# Side-chain swaps in a minibinder for a TenI domain protein

The target is a thiamine phosphate synthase/TenI domain-containing protein from Dactylosporangium.

Target sequence: MVTPLILFTDRRQAQRPLDEVVNRAIDGGARLVVLGEEDLPAAQRQDLADRLRVMLDGVKGRLVLAEDATAFRKCHNLDDLVAAADAGVGFATLSPIYPTRSKPGYGPPLGLAALARMALVVPVPVYALGGVDSPQRVRDCLDQGASGVAVMGAVMRAEDPARFVKELLTV

Starting binder: RYLFPGGMSFEEYADEAIRRFRRVLRRQGQPDDVAAFEEFLSYLRRFGRHVRARRDDDDDDDDDDD

Predicted complex (target, then binder):
Amino acid sequence: MVTPLILFTDRRQAQRPLDEVVNRAIDGGARLVVLGEEDLPAAQRQDLADRLRVMLDGVKGRLVLAEDATAFRKCHNLDDLVAAADAGVGFATLSPIYPTRSKPGYGPPLGLAALARMALVVPVPVYALGGVDSPQRVRDCLDQGASGVAVMGAVMRAEDPARFVKELLTV
Amino acid sequence: RYLFPGGMSFEEYADEAIRRFRRVLRRQGQPDDVAAFEEFLSYLRRFGRHVRARRDDDDDDDDDDD
């Protein structure tokens, strides 16, 4: 499955129940969702995963668990991307592209120049992550050769997640 | 073992990656940005060395002279 947008969940930033945020994001065109919420009790998280899979199956989308290191890797540099290629994962994120103060432990943002130099090097589809929260930023990342973008807090906090996702997808 | 799109060799993959990167530079209005192109090539060469090293790490290593 190939998609220009990956949604990462974070219920702690959500303005409404996570199921509703994801359902509205799917209405806006989201098709690949990475389920975080790893701090939930295992049974609760599994119930949530099952509900989200039903929603995504309805639009031929896909749910991926955040810890599934065979499906994707979170990358921060070229060495990480090479390791992701070695592992044969379906996609990789490259972060942070833009400044973000809500993610402690990150170094300075990579920027668009670094995205351009790395996105096309490895055969793994690369998704720009970190501060990609407007149609202009989405367009800028795609122009660098990224396969798409990954979003989290911007969608979780959106007043209208369906409209927000639709705007990001129409760039 | 790396699986490149369409079963292409690394060399064919690298040629396509270079062509795609030149398109990125053209879209930015900077088709002659030598510094950006050379930096991209250095990353691509680093990946190429990695790919080559994994192909060469089978049991039959010609660098082991007896």

All structures here are computed, so every effect on binding is a prediction and not a measurement.

## p.Leu3Lys/p.Phe47Trp

Each variant is compared with the template, the best design so far, which at first is the starting binder. Its loop residue Leu3 only grazes target Pro123, while Phe47, in helix 2, rests on target Val82, Val121, Val122 and Pro123. Introducing p.Leu3Lys/p.Phe47Trp lowers the predicted affinity.

Lys3 finds no steady partner, and Trp47 reaches target Ala85 but leaves Val121. The larger ring may fit this hydrophobic patch less well, although the pair alone cannot show which swap matters.

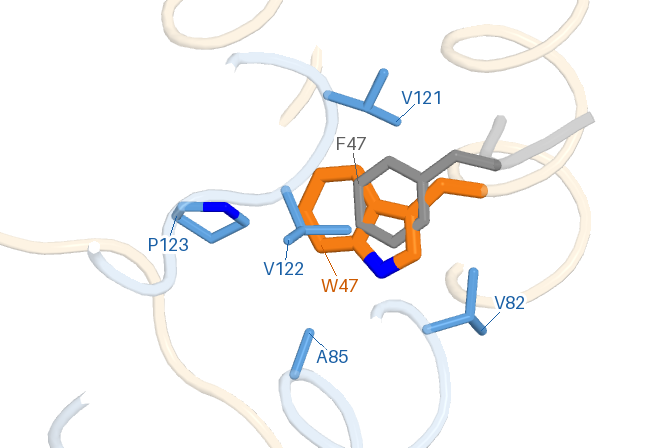
The p.Phe47Trp swap beside target Val82, Ala85, Val121, Val122 and Pro123, with the old side chain gray, the new one orange and target residues blue. Here and below, any dashes link polar atoms that lie close in one sampled model; the description keeps to bonds found in a majority of the models.

## p.Phe21Leu

Binder Phe21, in helix 1, lies against target Ala116. Relative to the template, p.Phe21Leu is likely to be highly detrimental to binding.

The variant cannot be placed on the target with confidence. Leucine keeps the hydrophobicity, so the reach and flat shape of the phenyl ring may be what counts.

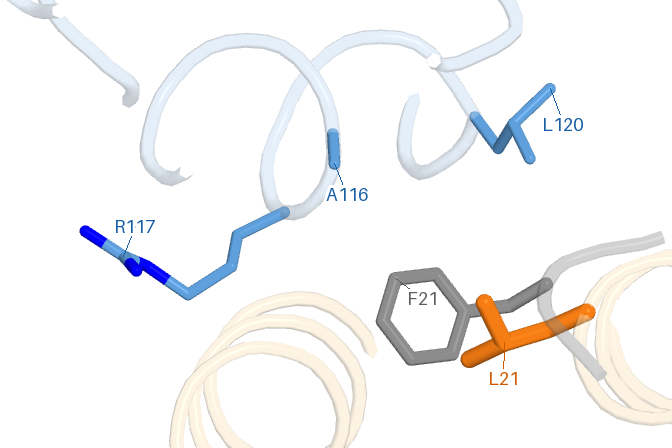
The p.Phe21Leu variant laid onto the template's pose, near target Ala116, Arg117 and Leu120.

## p.Arg20Phe

Binder Arg20, also in helix 1, leans on target Leu120. With p.Arg20Phe in the template, predicted binding is greatly weakened.

No reliable pose emerges, so any explanation is tentative. Arginine can lay its long, flexible stem on a leucine while keeping its charge in water, which a rigid ring cannot imitate.

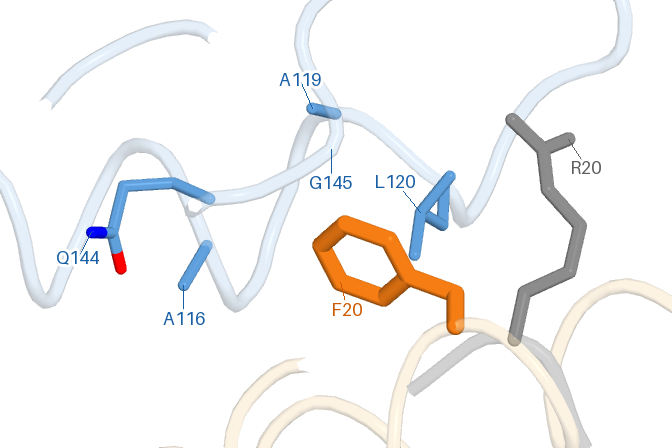
The p.Arg20Phe variant overlaid on the template's pose, near target Ala116, Leu120 and Gln144.

## p.Phe4Gly/p.Leu44Met

Binder Phe4 covers target Pro123 from the loop, and Leu44 meets target Val121 from helix 2. The binder carrying p.Phe4Gly/p.Leu44Met is predicted to fall far short of the template.

Met44 still meets Val121, but Gly4 makes no lasting contact. Losing a ring against proline and loosening the loop is a plausible cause, though the methionine may contribute.

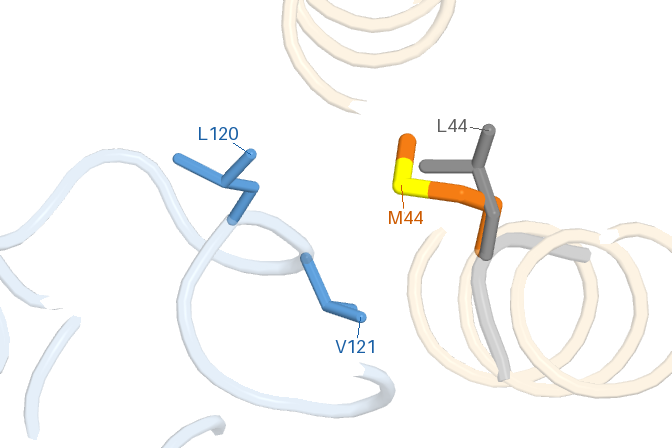
The p.Leu44Met swap beside target Leu120 and Val121.

## p.Glu39Arg

Binder Glu39, in helix 2, lies against target Arg117 and forms a salt bridge with it. For the p.Glu39Arg variant, the interface is expected to bind about as well as before.

Arg39 keeps the packing but puts like charges close together. The salt bridge apparently adds little, perhaps because water screens the charges. The template retains Glu39.

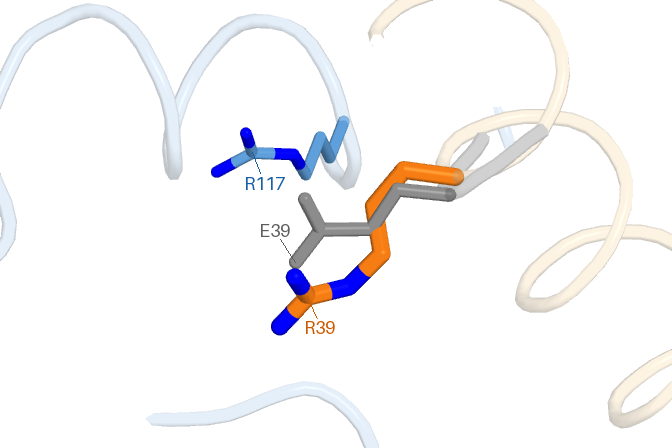
The p.Glu39Arg swap next to target Arg117.

## p.Tyr43Asn/p.His50Val

In binder helix 2, Tyr43 contacts target Leu78, Arg117 and Met118, while His50 touches target Val82 and hydrogen-bonds to Asp86. When p.Tyr43Asn/p.His50Val is modeled, the complex is stabilized, and this variant becomes the template.

Asn43 sits against Leu78 and Val121 and hydrogen-bonds to the backbone of Arg117. Val50 touches Val82 and Asp86 without a hydrogen bond, and binder Phe47 now reaches target Ala85. Smaller side chains may let the helix settle more snugly, but the credit belongs to the pair.

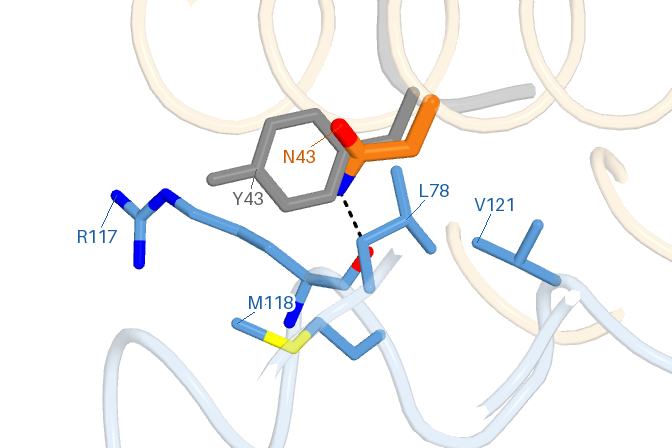
The p.Tyr43Asn swap among target Leu78, Arg117, Met118 and Val121.

## p.Phe40Val/p.Arg54His

Also in helix 2, binder Phe40 spans target Arg117, Leu120 and Val121, and Arg54 forms a salt bridge with target Asp86. Introducing p.Phe40Val/p.Arg54His sharply lowers the predicted affinity.

Val40 reaches only Arg117, His54 trades the salt bridge for a hydrogen bond, and binder Phe47 slips off Val121. Uncovering the hydrophobic Leu120 and Val121 probably hurts, although the weaker charge pairing could too.

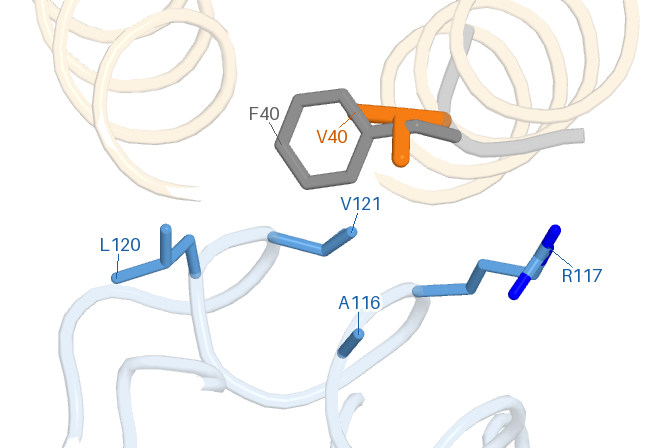
The p.Phe40Val swap near target Ala116, Arg117, Leu120 and Val121.

## p.Tyr13Thr

Binder Tyr13, in helix 1, lies across target Val121, Val122 and Pro123 and hydrogen-bonds to the backbone from Leu120 to Val122. The p.Tyr13Thr swap is likely to be very harmful to binding.

Thr13 touches only Pro123, the binder shifts, and its Phe47 loses target Val121. Threonine seems too short to fill the space against this target loop.

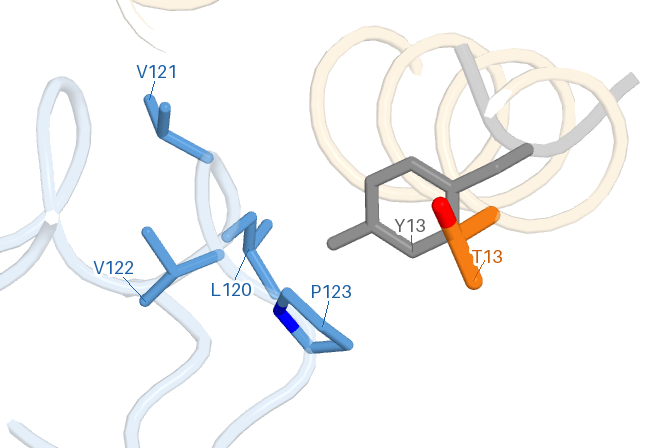
The p.Tyr13Thr swap beside target Leu120, Val121, Val122 and Pro123.

## p.Asn43Leu

Binder Asn43 touches target Leu78 and Val121 and hydrogen-bonds to the Arg117 backbone. When p.Asn43Leu enters the template, computed binding becomes much weaker.

Leu43 contacts the same residues, but its side chain cannot form a hydrogen bond. Since the two residues are similar in size, the amide probably matters, satisfying a backbone group that leucine would merely cover.

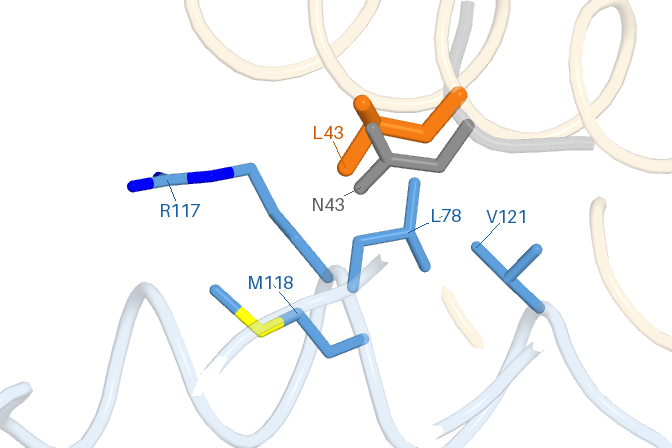
The p.Asn43Leu swap among target Leu78, Arg117, Met118 and Val121.

## p.Phe21Trp

Binder Phe21 still rests on target Ala116. Carrying p.Phe21Trp, the binder is predicted to underperform the template by a wide margin.

Trp21 moves onto target Leu120. Binder Tyr13 loses its hydrogen bond to that residue, and binder Phe47 loses target Val122. With leucine also disfavored, the site seems to select for shape, and extra bulk may disturb neighboring contacts.

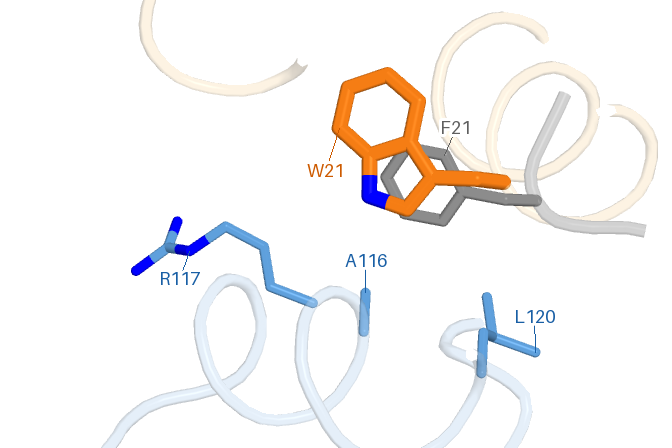
The p.Phe21Trp swap near target Ala116, Arg117 and Leu120.

## p.Arg20Thr/p.Leu44Phe

Binder Arg20 and Leu44 contact target Leu120 and Val121, respectively. For the p.Arg20Thr/p.Leu44Phe variant, the modeled interface binds far worse.

Both new residues keep those partners. Binder Tyr13 loses its hydrogen bond to the Val121 backbone, while binder Arg27 gains one to the backbone of target Asp143. These contacts do not explain so large a drop, and neither swap can be singled out.

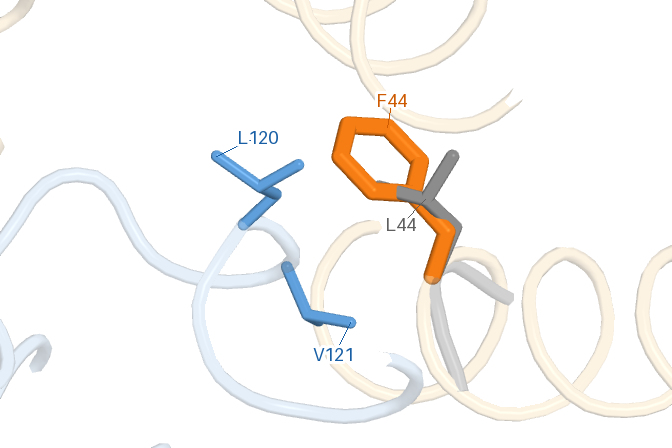
The p.Leu44Phe swap beside target Leu120 and Val121.

## p.Tyr2Ile

Binder Tyr2, in the loop, lies against target Ala85 and Asp86 and hydrogen-bonds to the latter. When p.Tyr2Ile is modeled, the complex becomes more stable, making this the new template.

Ile2 keeps only the packing on Asp86, while elsewhere binder Arg27 gains a hydrogen bond to the backbone of target Asp143. The tyrosine's hydrogen bond appears dispensable, but the local contacts offer no clear reason for the gain.

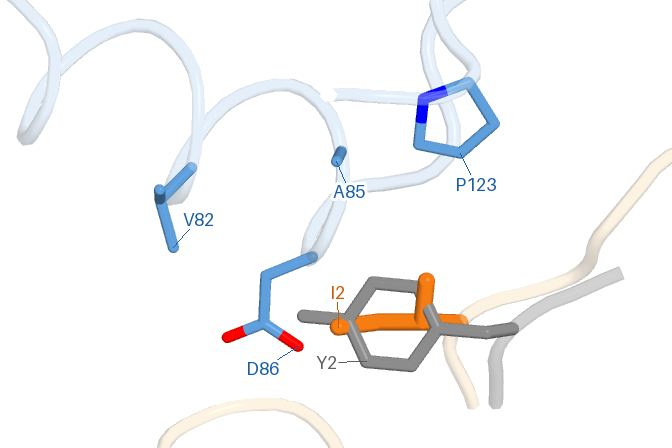
The p.Tyr2Ile swap near target Val82, Ala85, Asp86 and Pro123.

## p.Arg1Asn/p.Arg46Met

Binder Arg1 just brushes target Asp86. Arg46, in helix 2, rests on target Leu78 and forms a salt bridge with Asp79. Introducing p.Arg1Asn/p.Arg46Met leaves the predicted affinity about the same.

Asn1 has no steady contact, Met46 lies on Leu78 and Val82, and binder Arg27 loses its hydrogen bond to target Asp143. Added hydrophobic contact may offset the lost salt bridge. Neither swap is carried forward.

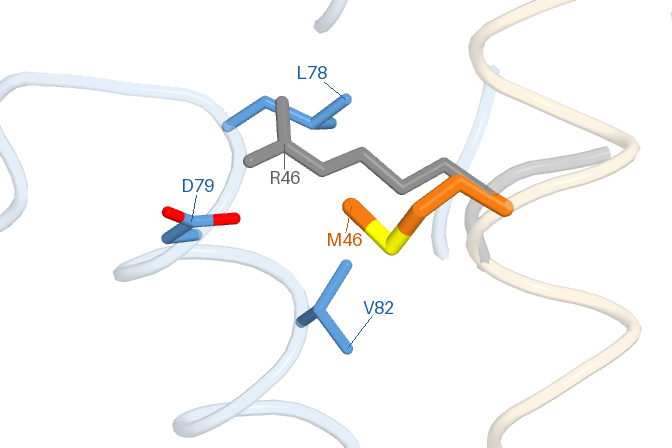
The p.Arg46Met swap beside target Leu78, Asp79 and Val82.

## p.Leu3Lys

Binder Leu3, which scarcely reaches target Pro123, is now swapped alone. The p.Leu3Lys swap is likely neutral for binding, and the template keeps leucine.

Lys3 is equally marginal at the interface, though binder Tyr13 loses its hydrogen bond to the target Val121 backbone. This points to Trp47 as the likely liability in the first variant, with the caveat that the template has since changed.

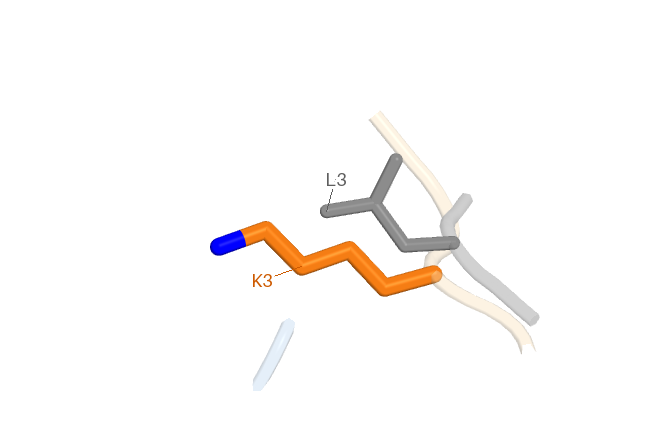
The p.Leu3Lys swap, with no target residue near enough to draw.

## p.Phe40Asp

Binder Phe40 covers target Arg117, Leu120 and Val121. When p.Phe40Asp is introduced, binding is predicted to weaken greatly.

The binder shifts, and Asp40 touches target Leu78 and Val121 and forms a salt bridge with Arg117, which binder Glu39 no longer contacts. One ion pair thus replaces another while a charge lands beside hydrophobic residues. As with valine, losing the broad ring probably costs more than anything gained.

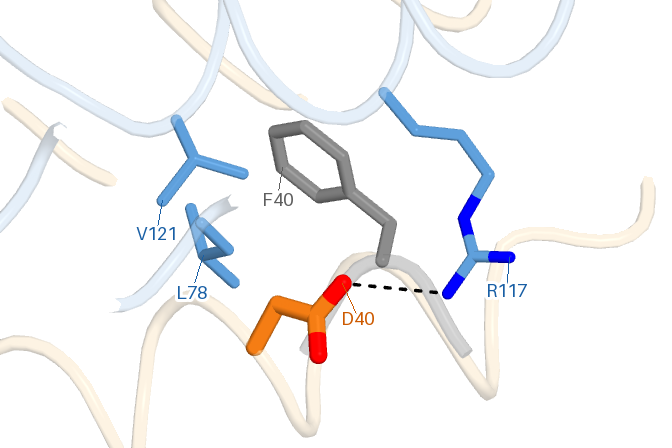
The p.Phe40Asp swap near target Leu78, Arg117 and Val121, with the old binder laid onto the new pose.

## p.Phe21His/p.Arg54Tyr

In this template, binder Phe21 touches target Ala116 and Arg117, and Arg54 still pairs with target Asp86. The binder carrying p.Phe21His/p.Arg54Tyr is expected to bind less well than the template.

His21 exchanges packing for a hydrogen bond to the Ala116 backbone, and Tyr54 hydrogen-bonds to Asp86 in place of the salt bridge. Either trade could account for the loss.

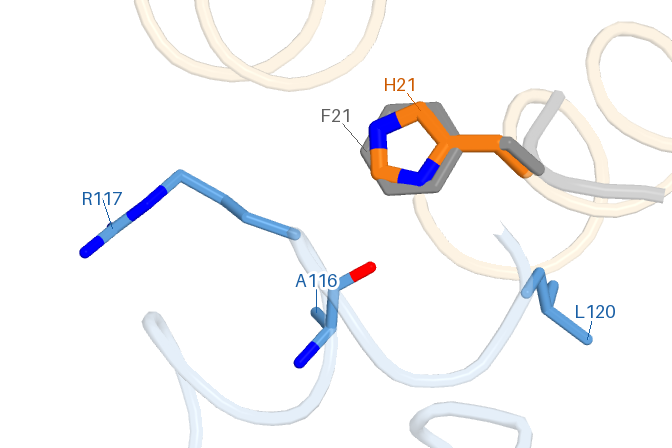
The p.Phe21His swap near target Ala116, Arg117 and Leu120.

## p.Tyr13Phe

Binder Tyr13 offers the target loop both a ring and a hydroxyl that bonds to its backbone. For the p.Tyr13Phe variant, the interface is predicted to bind essentially as before, and tyrosine stays.

Phe13 loses the hydrogen bonds but still covers target Val121, Val122 and Pro123. Set beside the threonine variant, this suggests that the ring does most of the work.

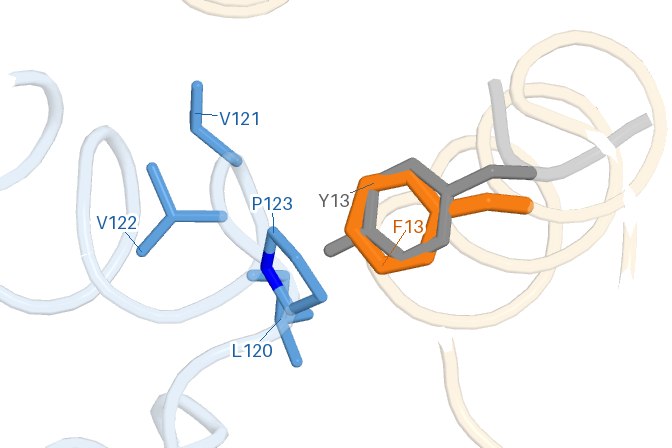
The p.Tyr13Phe swap beside target Leu120, Val121, Val122 and Pro123.

## The resulting design

The best design carries p.Tyr2Ile/p.Tyr43Asn/p.His50Val. It is predicted to bind better than the starting binder, with a confidently modeled interface.

Final binder: RILFPGGMSFEEYADEAIRRFRRVLRRQGQPDDVAAFEEFLSNLRRFGRVVRARRDDDDDDDDDDD

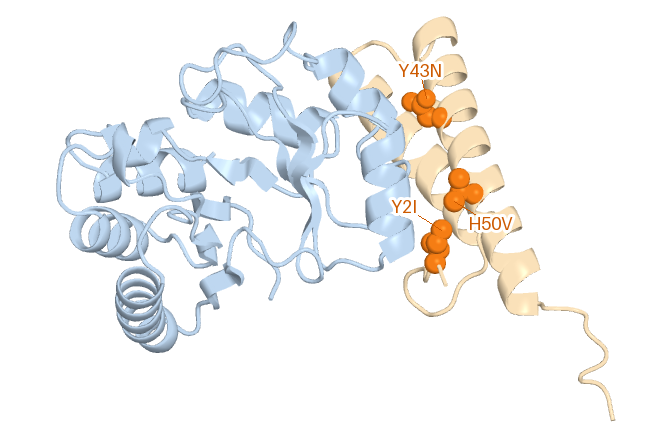
The whole final complex, with the target pale blue, the binder pale orange and the side chains that differ from the start as orange spheres.

## What this target wants from a binder

The predictions favor aromatic cover for the target's hydrophobic stretch from Leu120 to Pro123 and for nearby Ala116. On the binder, that means tyrosine or phenylalanine at 13 and phenylalanine at 21, 40 and probably 47. They also favor arginine at 20, asparagine at 43 for its hydrogen bond to the target Arg117 backbone, and isoleucine over tyrosine at 2. Val50 is supported only together with Asn43. Phe4, Leu44 and Arg54 are worth keeping, although none is swapped alone.

Binder positions 1, 3, 39 and 46 appear tolerant, and the salt bridges from 39 and 46 look optional. The predictions argue against shrinking the central rings, enlarging them to tryptophan, putting a charge at 40 or making 43 purely hydrophobic.